# Trial-by-trial substitutions in a nanobody against the heme-transporting ATPase CcmA

The target was the cytochrome c biogenesis heme-transporting ATPase CcmA from a Methylococcaceae bacterium; the sequence used may be a single domain of it.

Target sequence: MNTPLFFEARQLACIRDDRVLFSGLDFEVNGGQVLLIEGPNGSGKTSLLRILTGLRNPDDGELFWCGSAVSELEAAFYQDVAYVGHMNGMKDDLSVEENLKFAQALAIAALGIDDSLRKVGLDGYQTTSIRFLSAGQRRRLALARLLCTRKHLWILDEPFTSLDKASIKMFENYIEDHVAEGGIVIMTSHHDTGLPSKIVKKIELQS

The binder was a nanobody, a single antibody domain that meets its target mainly through three loops, CDR1 to CDR3.

Starting binder sequence: EVQLVESGGGLVQAGGSLRLSCVASGIDISNNLMAWYRQPPGNERDWVATILGRGTRYADSVKGRFTVSRDNAKNTLYLQMNSLEPEDTATYYCWDLWTRIWGQGTLVTVSS

Backbone model:
Amino acid sequence: MNTPLFFEARQLACIRDDRVLFSGLDFEVNGGQVLLIEGPNGSGKTSLLRILTGLRNPDDGELFWCGSAVSELEAAFYQDVAYVGHMNGMKDDLSVEENLKFAQALAIAALGIDDSLRKVGLDGYQTTSIRFLSAGQRRRLALARLLCTRKHLWILDEPFTSLDKASIKMFENYIEDHVAEGGIVIMTSHHDTGLPSKIVKKIELQS
Amino acid sequence: EVQLVESGGGLVQAGGSLRLSCVASGIDISNNLMAWYRQPPGNERDWVATILGRGTRYADSVKGRFTVSRDNAKNTLYLQMNSLEPEDTATYYCWDLWTRIWGQGTLVTVSS
């Protein structure tokens, strides 16, 4: 499929404690693709994802969304980004459904809340306080937010952590569906993924 | 209710030009990802062009010949088509990528 969507990084640099984590980093990822960011621990993978989401400024370089500078777009870009970080960013006193309702209020709703929870194996947990969820259940709730909102760019930091094999396969299928519809995924993973190689593009960060 | 209404299609000779319009109602398209698609007779829809802010992208088959633009005051998306070829014959649709709303389309026929 010819694709309308693309994300581009030009000459990105990240310096932490006077150490260059990466510099001169260039990449492009198109709709229909998963960009897998690889590299050893400490190479700057999480820092890169935080730069892409606007949680950290790069030390140099620029980002582009569909040909426009992210710095020019500001909210118009970030409203189209879904981020699942290493920490889930959830308030422990909210219920499962309250978390999803809040996410939908800030976005264009897609799949309904009940359907999203069913797809991640949290059906029946709608009124459960987040503080009572296991680590795996919190990860599943974070992924349900991807399904219940309409975002074109998914940025996922170790999305399969705390999940069993069946759940990992199911979420790989959701990733495949997203990119098949022209969406983009940028992610990290400690383990080999079961994603088809034809949709995966890789970049390697060096230490 | 969100609606996208395309117009400006018609019959044109090869080498000619047309300007298509897509008027939006029920949604402000000024900061939306907007696109033009086309469906040649008997074929699937093909992406033509995308606009977001000042950024544009074109399918290889139309690059250099087509220009996408937007008039925010009129809430209208445009496609300027120059140097038309018979292979450009299609129904042209505008699409709001964010809401995934399609227009009803406007037919362009390019004769040799």

Every structure and outcome below was computed; none was measured in an assay. Residues are numbered sequentially along each chain.

The modelled site on the target combined the strand residues Leu5, Phe6 and Trp65, the loop residues Met1 to Pro4, Cys66 to Ser68 and Arg150 to His152, and one face of a helix bearing Glu72, Leu73, Ala76 and Gln79. It was largely nonpolar, with charge at Glu72 and Arg150. In the starting binder, CDR2 lay over the target's Trp65 to Leu73 stretch, where Arg54 formed a salt bridge with Glu72. CDR3 ran from the target's Pro4 and Leu5 across to Arg150, and the framework residue Trp47 covered Asn2 to Pro4.

Each trial made its substitutions together on the running best, which at first was the starting binder.

Trial 1. The substitutions were Asn31→Asp in CDR1, with Leu52→Met and Gly53→Pro in CDR2. Binder Asn31 had only grazed the target's Ala76, and Gly53 had lightly met Ser68 and Leu73. Leu52 did more, lying against Trp65, Cys66 and Leu73 while its backbone hydrogen-bonded to Ser68. Introducing the three into the binder was predicted to decrease its affinity for the target by a large margin, so the starting binder remained the running best. The model could not place the variant reliably, so there were no new contacts to interpret. One possible factor was charge, since Asp31 would put a negative group in the region of the target's Glu72.

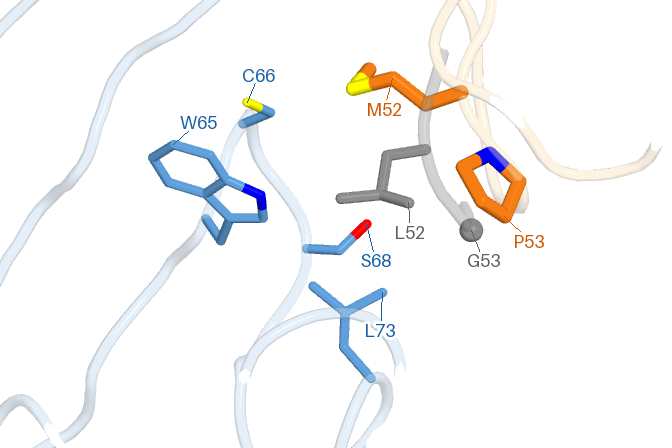
Leu52→Met and Gly53→Pro in the binder, with the old side chains in gray, the new ones in orange and the target's Trp65, Cys66, Ser68 and Leu73 in blue. Here and below, any dashes link polar atoms that lie close in one sampled model; some don't hold up in repeat predictions, and the text doesn't count them.

Trial 2. This trial combined Asn31→Trp, Leu52→Val and Arg54→Ile. In the running best, Asn31 grazed the target's Ala76, Leu52 sat on Trp65, Cys66 and Leu73, and Arg54 paired with Glu72 while its backbone hydrogen-bonded to Ser68. The triple variant's binding to the target was predicted to underperform the running best, which was kept. Val52 retained every contact of Leu52, and Trp31 made only slight contact with Leu73 and Ala76. The clearest loss was at position 54, where Ile54 merely brushed Ser68 and Glu72. An uncharged side chain cannot form a salt bridge, which probably contributed.

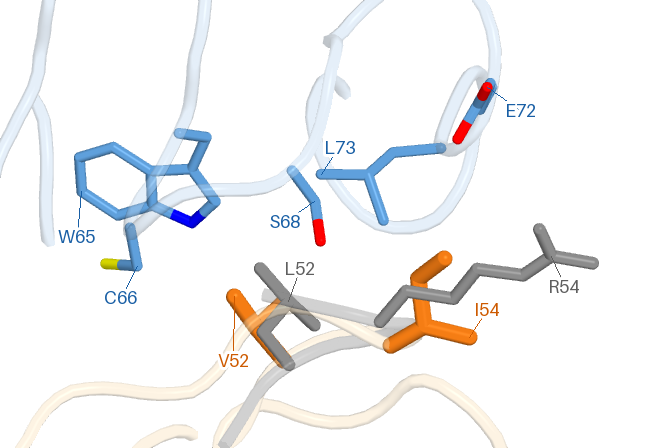
Leu52→Val and Arg54→Ile in the binder, near the target's Trp65, Cys66, Ser68, Glu72 and Leu73.

Trial 3. Leu33→Pro, Leu52→Glu and Arg100→Ile were introduced together. Binder Leu33 had rested on the target's Leu5 and Cys66, and Leu52 on Trp65, Cys66 and Leu73. Arg100, in CDR3, lay along Arg150 despite the matching charge and formed a salt bridge with Glu181. In the binder, when compared with the running best, the set was expected to produce far looser binding, and it was dropped. No dependable placement emerged. Glu52 would set a negative charge among nonpolar target residues, a plausible part of the problem, though the three effects could not be separated.

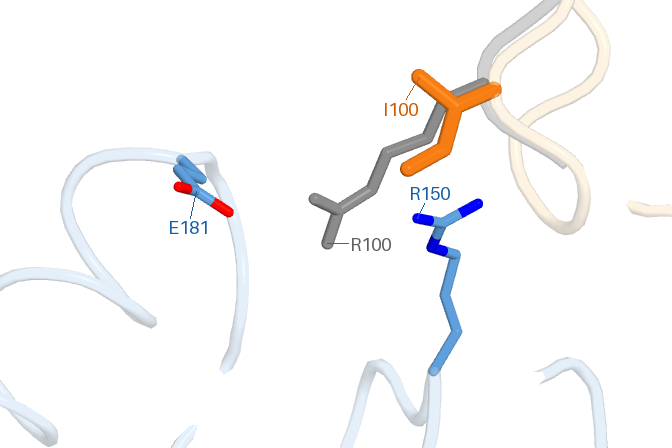
Arg100→Ile in the binder, laid onto the earlier design's pose beside the target's Arg150 and Glu181.

Trial 4. The set was Leu33→Asn, Ala59→Ser and Arg100→Ile. Leu33 and Arg100 had the roles just described, and Ala59, at the edge of CDR2, made only light contact with the target's Asn2. The prediction for the binder was that this set makes it bind the target much worse, so the starting binder was retained again. The modelled position was too uncertain to read. Asn33 would offer a polar group where Leu33 had met the nonpolar side chain of Leu5, which may have counted against it.

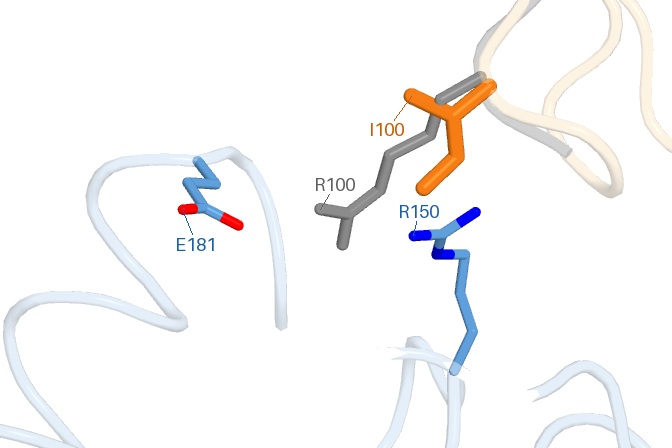
Arg100→Ile in the binder, laid onto the earlier design's pose with the target's Arg150 and Glu181.

Trial 5. Here Arg57→Asn in CDR2 was paired with Leu97→Phe in CDR3. Arg57 had lain on the target's Phe6, hydrogen-bonded to Asn30 and the backbone of Leu5, and formed a salt bridge with Glu28. Leu97 had covered Pro4 and Leu5, with a backbone hydrogen bond to His152. Introducing the pair was predicted to increase the binder's affinity for the target, and the double variant became the running best. Asn57 kept only the Phe6 contact, while Phe97 covered Pro4, Leu5 and now His152. The larger aromatic surface of Phe97 may have outweighed the lost polar contacts, but the pair was never split.

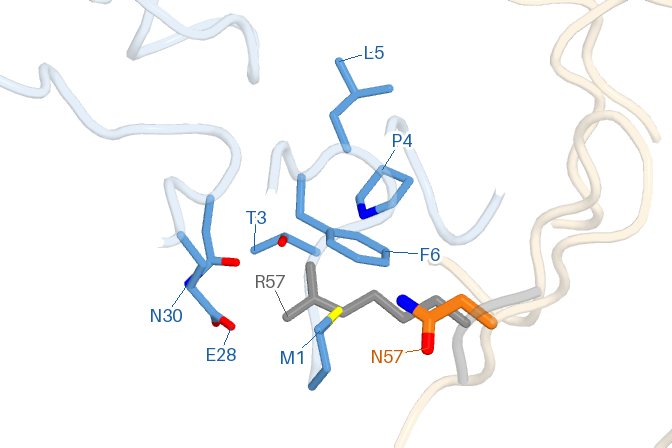
Arg57→Asn in the binder, near the target's Met1, Thr3, Pro4, Leu5, Phe6, Glu28 and Asn30.

Trial 6. Leu52→Met, Phe97→Gln and Trp98→Phe were made on the new running best. Leu52 still sat on the target's Trp65, Cys66 and Leu73, Phe97 covered Pro4, Leu5 and His152, and Trp98 lay against Gln79, Ala107 and Ile108. The triple variant's binding was predicted to fall far short of the running best, which stood. The model settled on no trustworthy arrangement. Gln97 would replace an aromatic ring with a polar chain beside Pro4 and Leu5, a likely but unproven contributor.

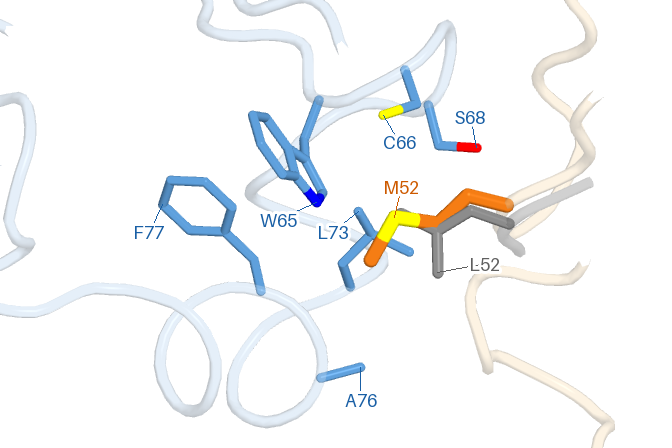
Leu52→Met in the binder, near the target's Trp65, Cys66, Ser68, Leu73, Ala76 and Phe77.

Trial 7. The substitutions were Asn31→Arg, Gly53→Leu and Gly55→Ser. Asn31 had grazed the target's Ala76, Gly53 had lightly met Ser68 and Leu73, and Gly55 had contributed a backbone hydrogen bond to Ser68. In the binder, when compared with the running best, the trio was predicted to produce tighter binding, and all three were carried forward. Arg31 now hydrogen-bonded to the backbone of Leu73, Leu53 covered Glu72 and Leu73, and Ser55 hydrogen-bonded to Ser68 and the backbone of Gly67. Each position had gained a side chain able to use its surroundings, which probably explains the result, though not how much each one gave.

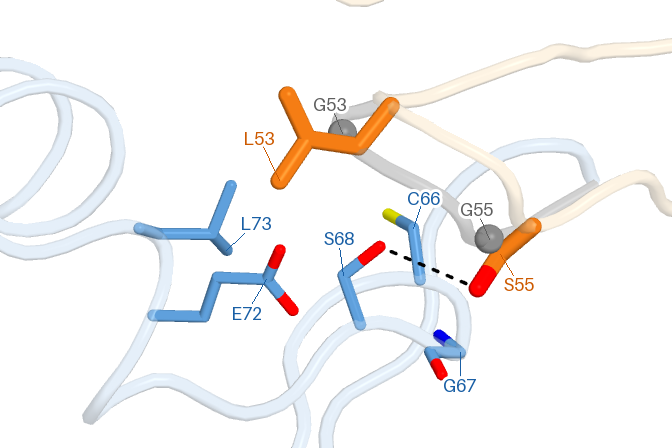
Gly55→Ser and Gly53→Leu in the binder, near the target's Cys66, Gly67, Ser68, Glu72 and Leu73.

Trial 8. Leu53→Gly and Phe97→Leu restored two starting residues. In the running best, Leu53 covered the target's Glu72 and Leu73, and Phe97 covered Pro4, Leu5 and His152. The prediction for the binder was that this pair makes it bind the target far worse, so neither was kept. Gly53 only skimmed Ser68, Leu97 no longer reached Pro4, and the hydrogen bond from Arg31 to Leu73 disappeared. The shared loss of nonpolar surface is a reasonable explanation.

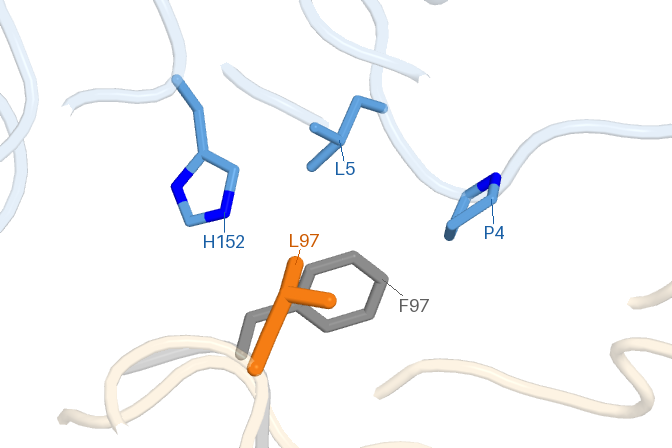
Phe97→Leu in the binder, near the target's Pro4, Leu5 and His152.

Trial 9. This set was Leu33→Val, Leu52→Phe and Leu53→Lys. Leu33 now lay on the target's Cys66 alone, Leu52 on Trp65, Ser68 and Leu73, and Leu53 on Glu72 and Leu73. Introducing the set was predicted to decrease the binder's affinity for the target greatly, and the running best was unchanged. The pose was unreliable. Lys53 might have been expected to suit Glu72, so charge alone offered no explanation; the size changes at 33 and 52 may have mattered.

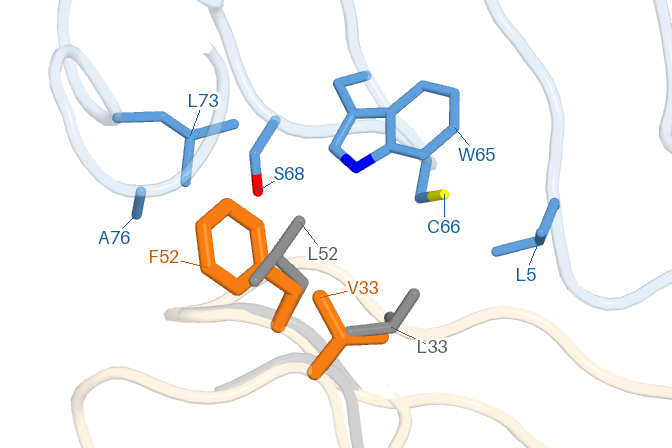
Leu52→Phe and Leu33→Val in the binder, laid onto the earlier design's pose near the target's Leu5, Trp65, Cys66, Ser68, Leu73 and Ala76.

Trial 10. Ala59→Pro, Trp98→Arg and Arg100→Trp were combined. Ala59 had lightly met the target's Met1 and Asn2, and Trp98 had lain on Gln79 and Ile108. Arg100 had lain on Arg150 and His152, hydrogen-bonding to His152 but facing a like charge at Arg150. The triple variant's binding was predicted to outperform the running best, and it took over that place. Pro59 kept the same light contacts, Arg98 hydrogen-bonded to Gln79, and Trp100 covered Arg150 and His152. Removing the like charge beside Arg150 while keeping a broad side chain there was probably helpful.

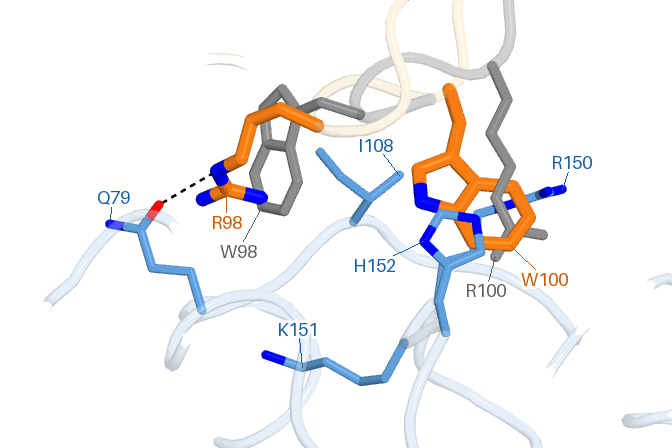
Arg100→Trp and Trp98→Arg in the binder, near the target's Gln79, Ile108, Arg150, Lys151 and His152.

Trial 11. The substitutions were Leu33→Ile, Thr50→Ile and Leu52→His. Leu33 lay on the target's Cys66, Thr50 on Pro4, and Leu52 on Trp65, Ser68 and Leu73. In the binder, when compared with the running best, they were predicted to produce much looser binding and were discarded. No firm pose was available to show why. His52 would be more polar than Leu52 beside Trp65 and Leu73, which may have been one cause.

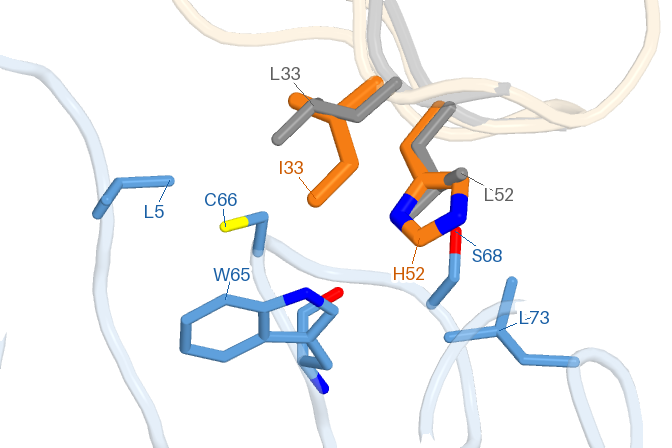
Leu52→His and Leu33→Ile in the binder, near the target's Leu5, Trp65, Cys66, Ser68 and Leu73.

Trial 12. Leu52→Val, Leu53→Thr and Ser55→Gly all fell in CDR2. Leu52 and Leu53 together covered the target's Trp65, Ser68, Glu72 and Leu73, while Ser55 hydrogen-bonded to Ser68 and the backbone of Gly67. The prediction for the binder was that the trio makes it bind the target far worse, and the running best held. The variant could not be positioned with confidence. All three side chains became smaller, and Gly55 has none with which to hydrogen-bond, so lost contact is a fair inference.

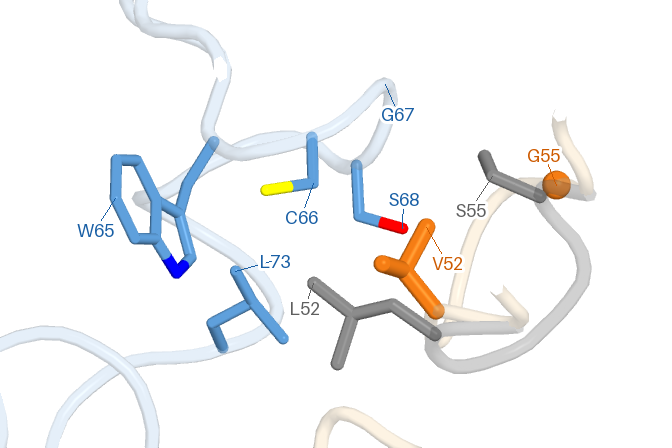
Leu52→Val and Ser55→Gly in the binder, laid onto the earlier design's pose near the target's Trp65, Cys66, Gly67, Ser68 and Leu73.

Trial 13. Ser55→Gln was joined with Phe97→His. Ser55 had the hydrogen bonds just described, and Phe97 covered the target's Pro4, Leu5 and His152. Introducing the pair was predicted to lower the binder's affinity for the target substantially, so it was not adopted. Gln55 still touched Gly67 but lost both hydrogen bonds, and His97 met only His152. The more polar ring of His97 probably suited Pro4 and Leu5 less well, while the longer Gln55 did not replace what Ser55 had done.

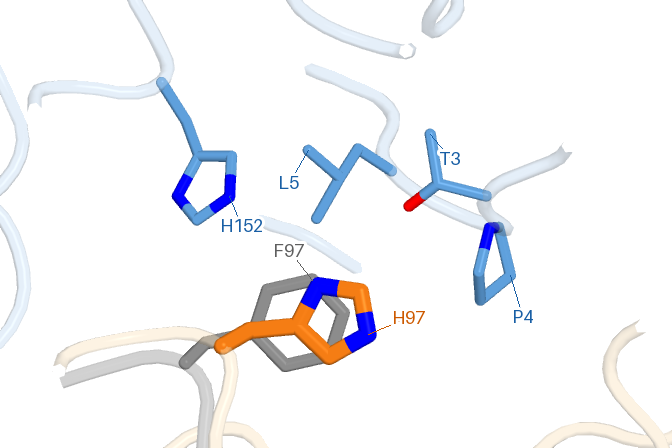
Phe97→His in the binder, near the target's Thr3, Pro4, Leu5 and His152.

Trial 14. The set was Leu33→Gly, Phe97→Pro and Arg98→Asn. Leu33 lay on the target's Cys66, Phe97 on Pro4, Leu5 and His152, and Arg98 on Gln79, with a hydrogen bond. The triple variant's binding was predicted to be far weaker than that of the running best, which stayed in place. Again the model gave no clear placement. Every replacement was smaller, and Pro97 lacked an aromatic ring, so lost surface was a likely factor.

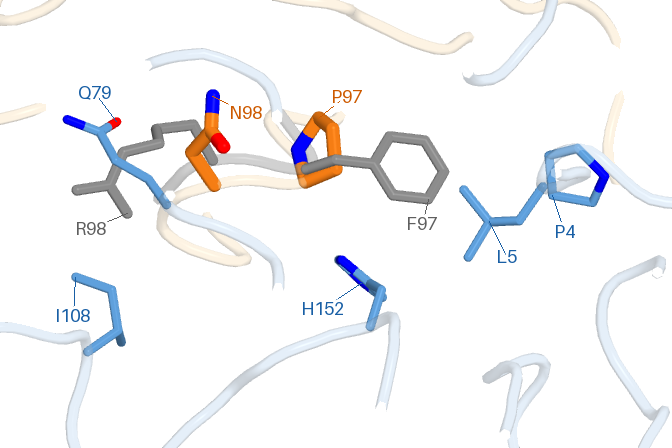
Phe97→Pro and Arg98→Asn in the binder, laid onto the earlier design's pose near the target's Pro4, Leu5, Gln79, Ile108 and His152.

Trial 15. Asn57→Ile was combined with Trp100→Arg. Asn57 lay on the target's Phe6 and hydrogen-bonded to the backbone of Cys66, and Trp100 covered Arg150 and His152. In the binder, when compared with the running best, the pair was predicted to produce far looser binding, and it was rejected. Ile57 touched Met1 and Phe6 but had no polar group to replace the hydrogen bond. Arg100 regained the salt bridge with Glu181, yet it again set like charge against Arg150 and no longer covered His152. Both losses probably counted.

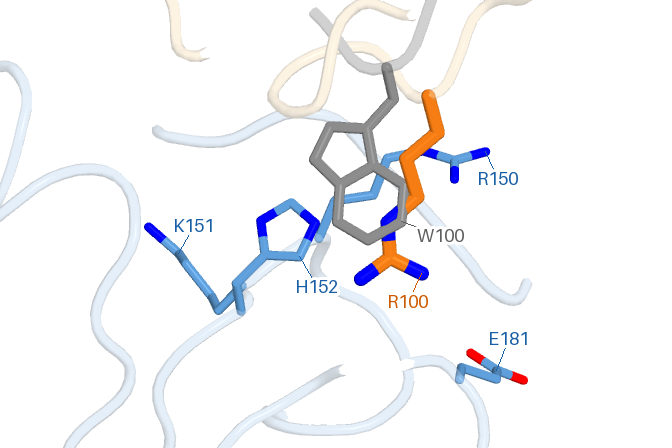
Trp100→Arg in the binder, near the target's Arg150, Lys151, His152 and Glu181.

The overall best was therefore the binder from trial 10, predicted to bind far better than the starting design, with a confidently modelled interface.

Final binder sequence: EVQLVESGGGLVQAGGSLRLSCVASGIDISRNLMAWYRQPPGNERDWVATILLRSTNYPDSVKGRFTVSRDNAKNTLYLQMNSLEPEDTATYYCWDFRTWIWGQGTLVTVSS

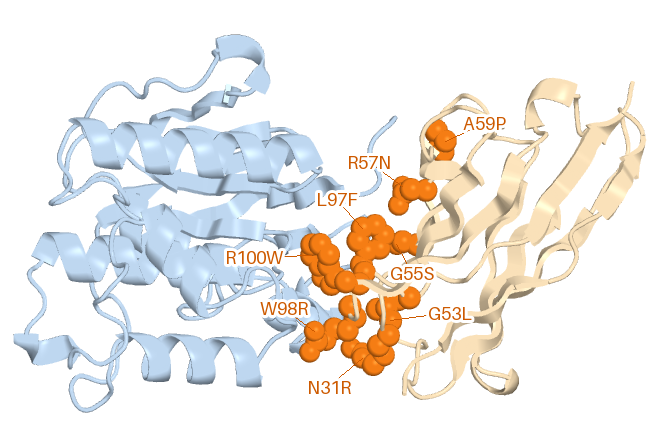
The whole final complex, with the target in pale blue, the binder in pale orange and the side chains that differ from the start as orange spheres.

What this target wanted from a binder, as far as the predictions go, was a nonpolar core with polar contacts placed around it. In CDR2, they favored leucine at 52 against the target's Trp65 and Leu73, and leucine at 53 over Glu72 and Leu73. No replacement at 52 was carried forward, although valine kept its contacts once and every replacement came with others. Leu33 followed the same pattern: polar, small and even similar nonpolar substitutes all sat in losing sets, so its own importance remained unproven.

Around that core, the predictions favored arginine at 31 for the backbone of Glu72 and Leu73, arginine at 54 for the charge of Glu72, serine at 55 for Gly67 and Ser68, and asparagine at 57 for Phe6 and the backbone of Cys66. In CDR3, they favored phenylalanine at 97 on Pro4, Leu5 and His152, arginine at 98 for Gln79, and tryptophan at 100 over Arg150 and His152. Trp47 and Thr50 completed the contact with the target's first residues, while Pro59 added little visible contact.

The predictions advised against polar or smaller residues at 97, loss of the positive charge at 54, glycine or a longer glutamine at 55, and arginine at 100 facing Arg150. Since no substitution was tried alone, each of these lessons is best treated as a hypothesis to test singly.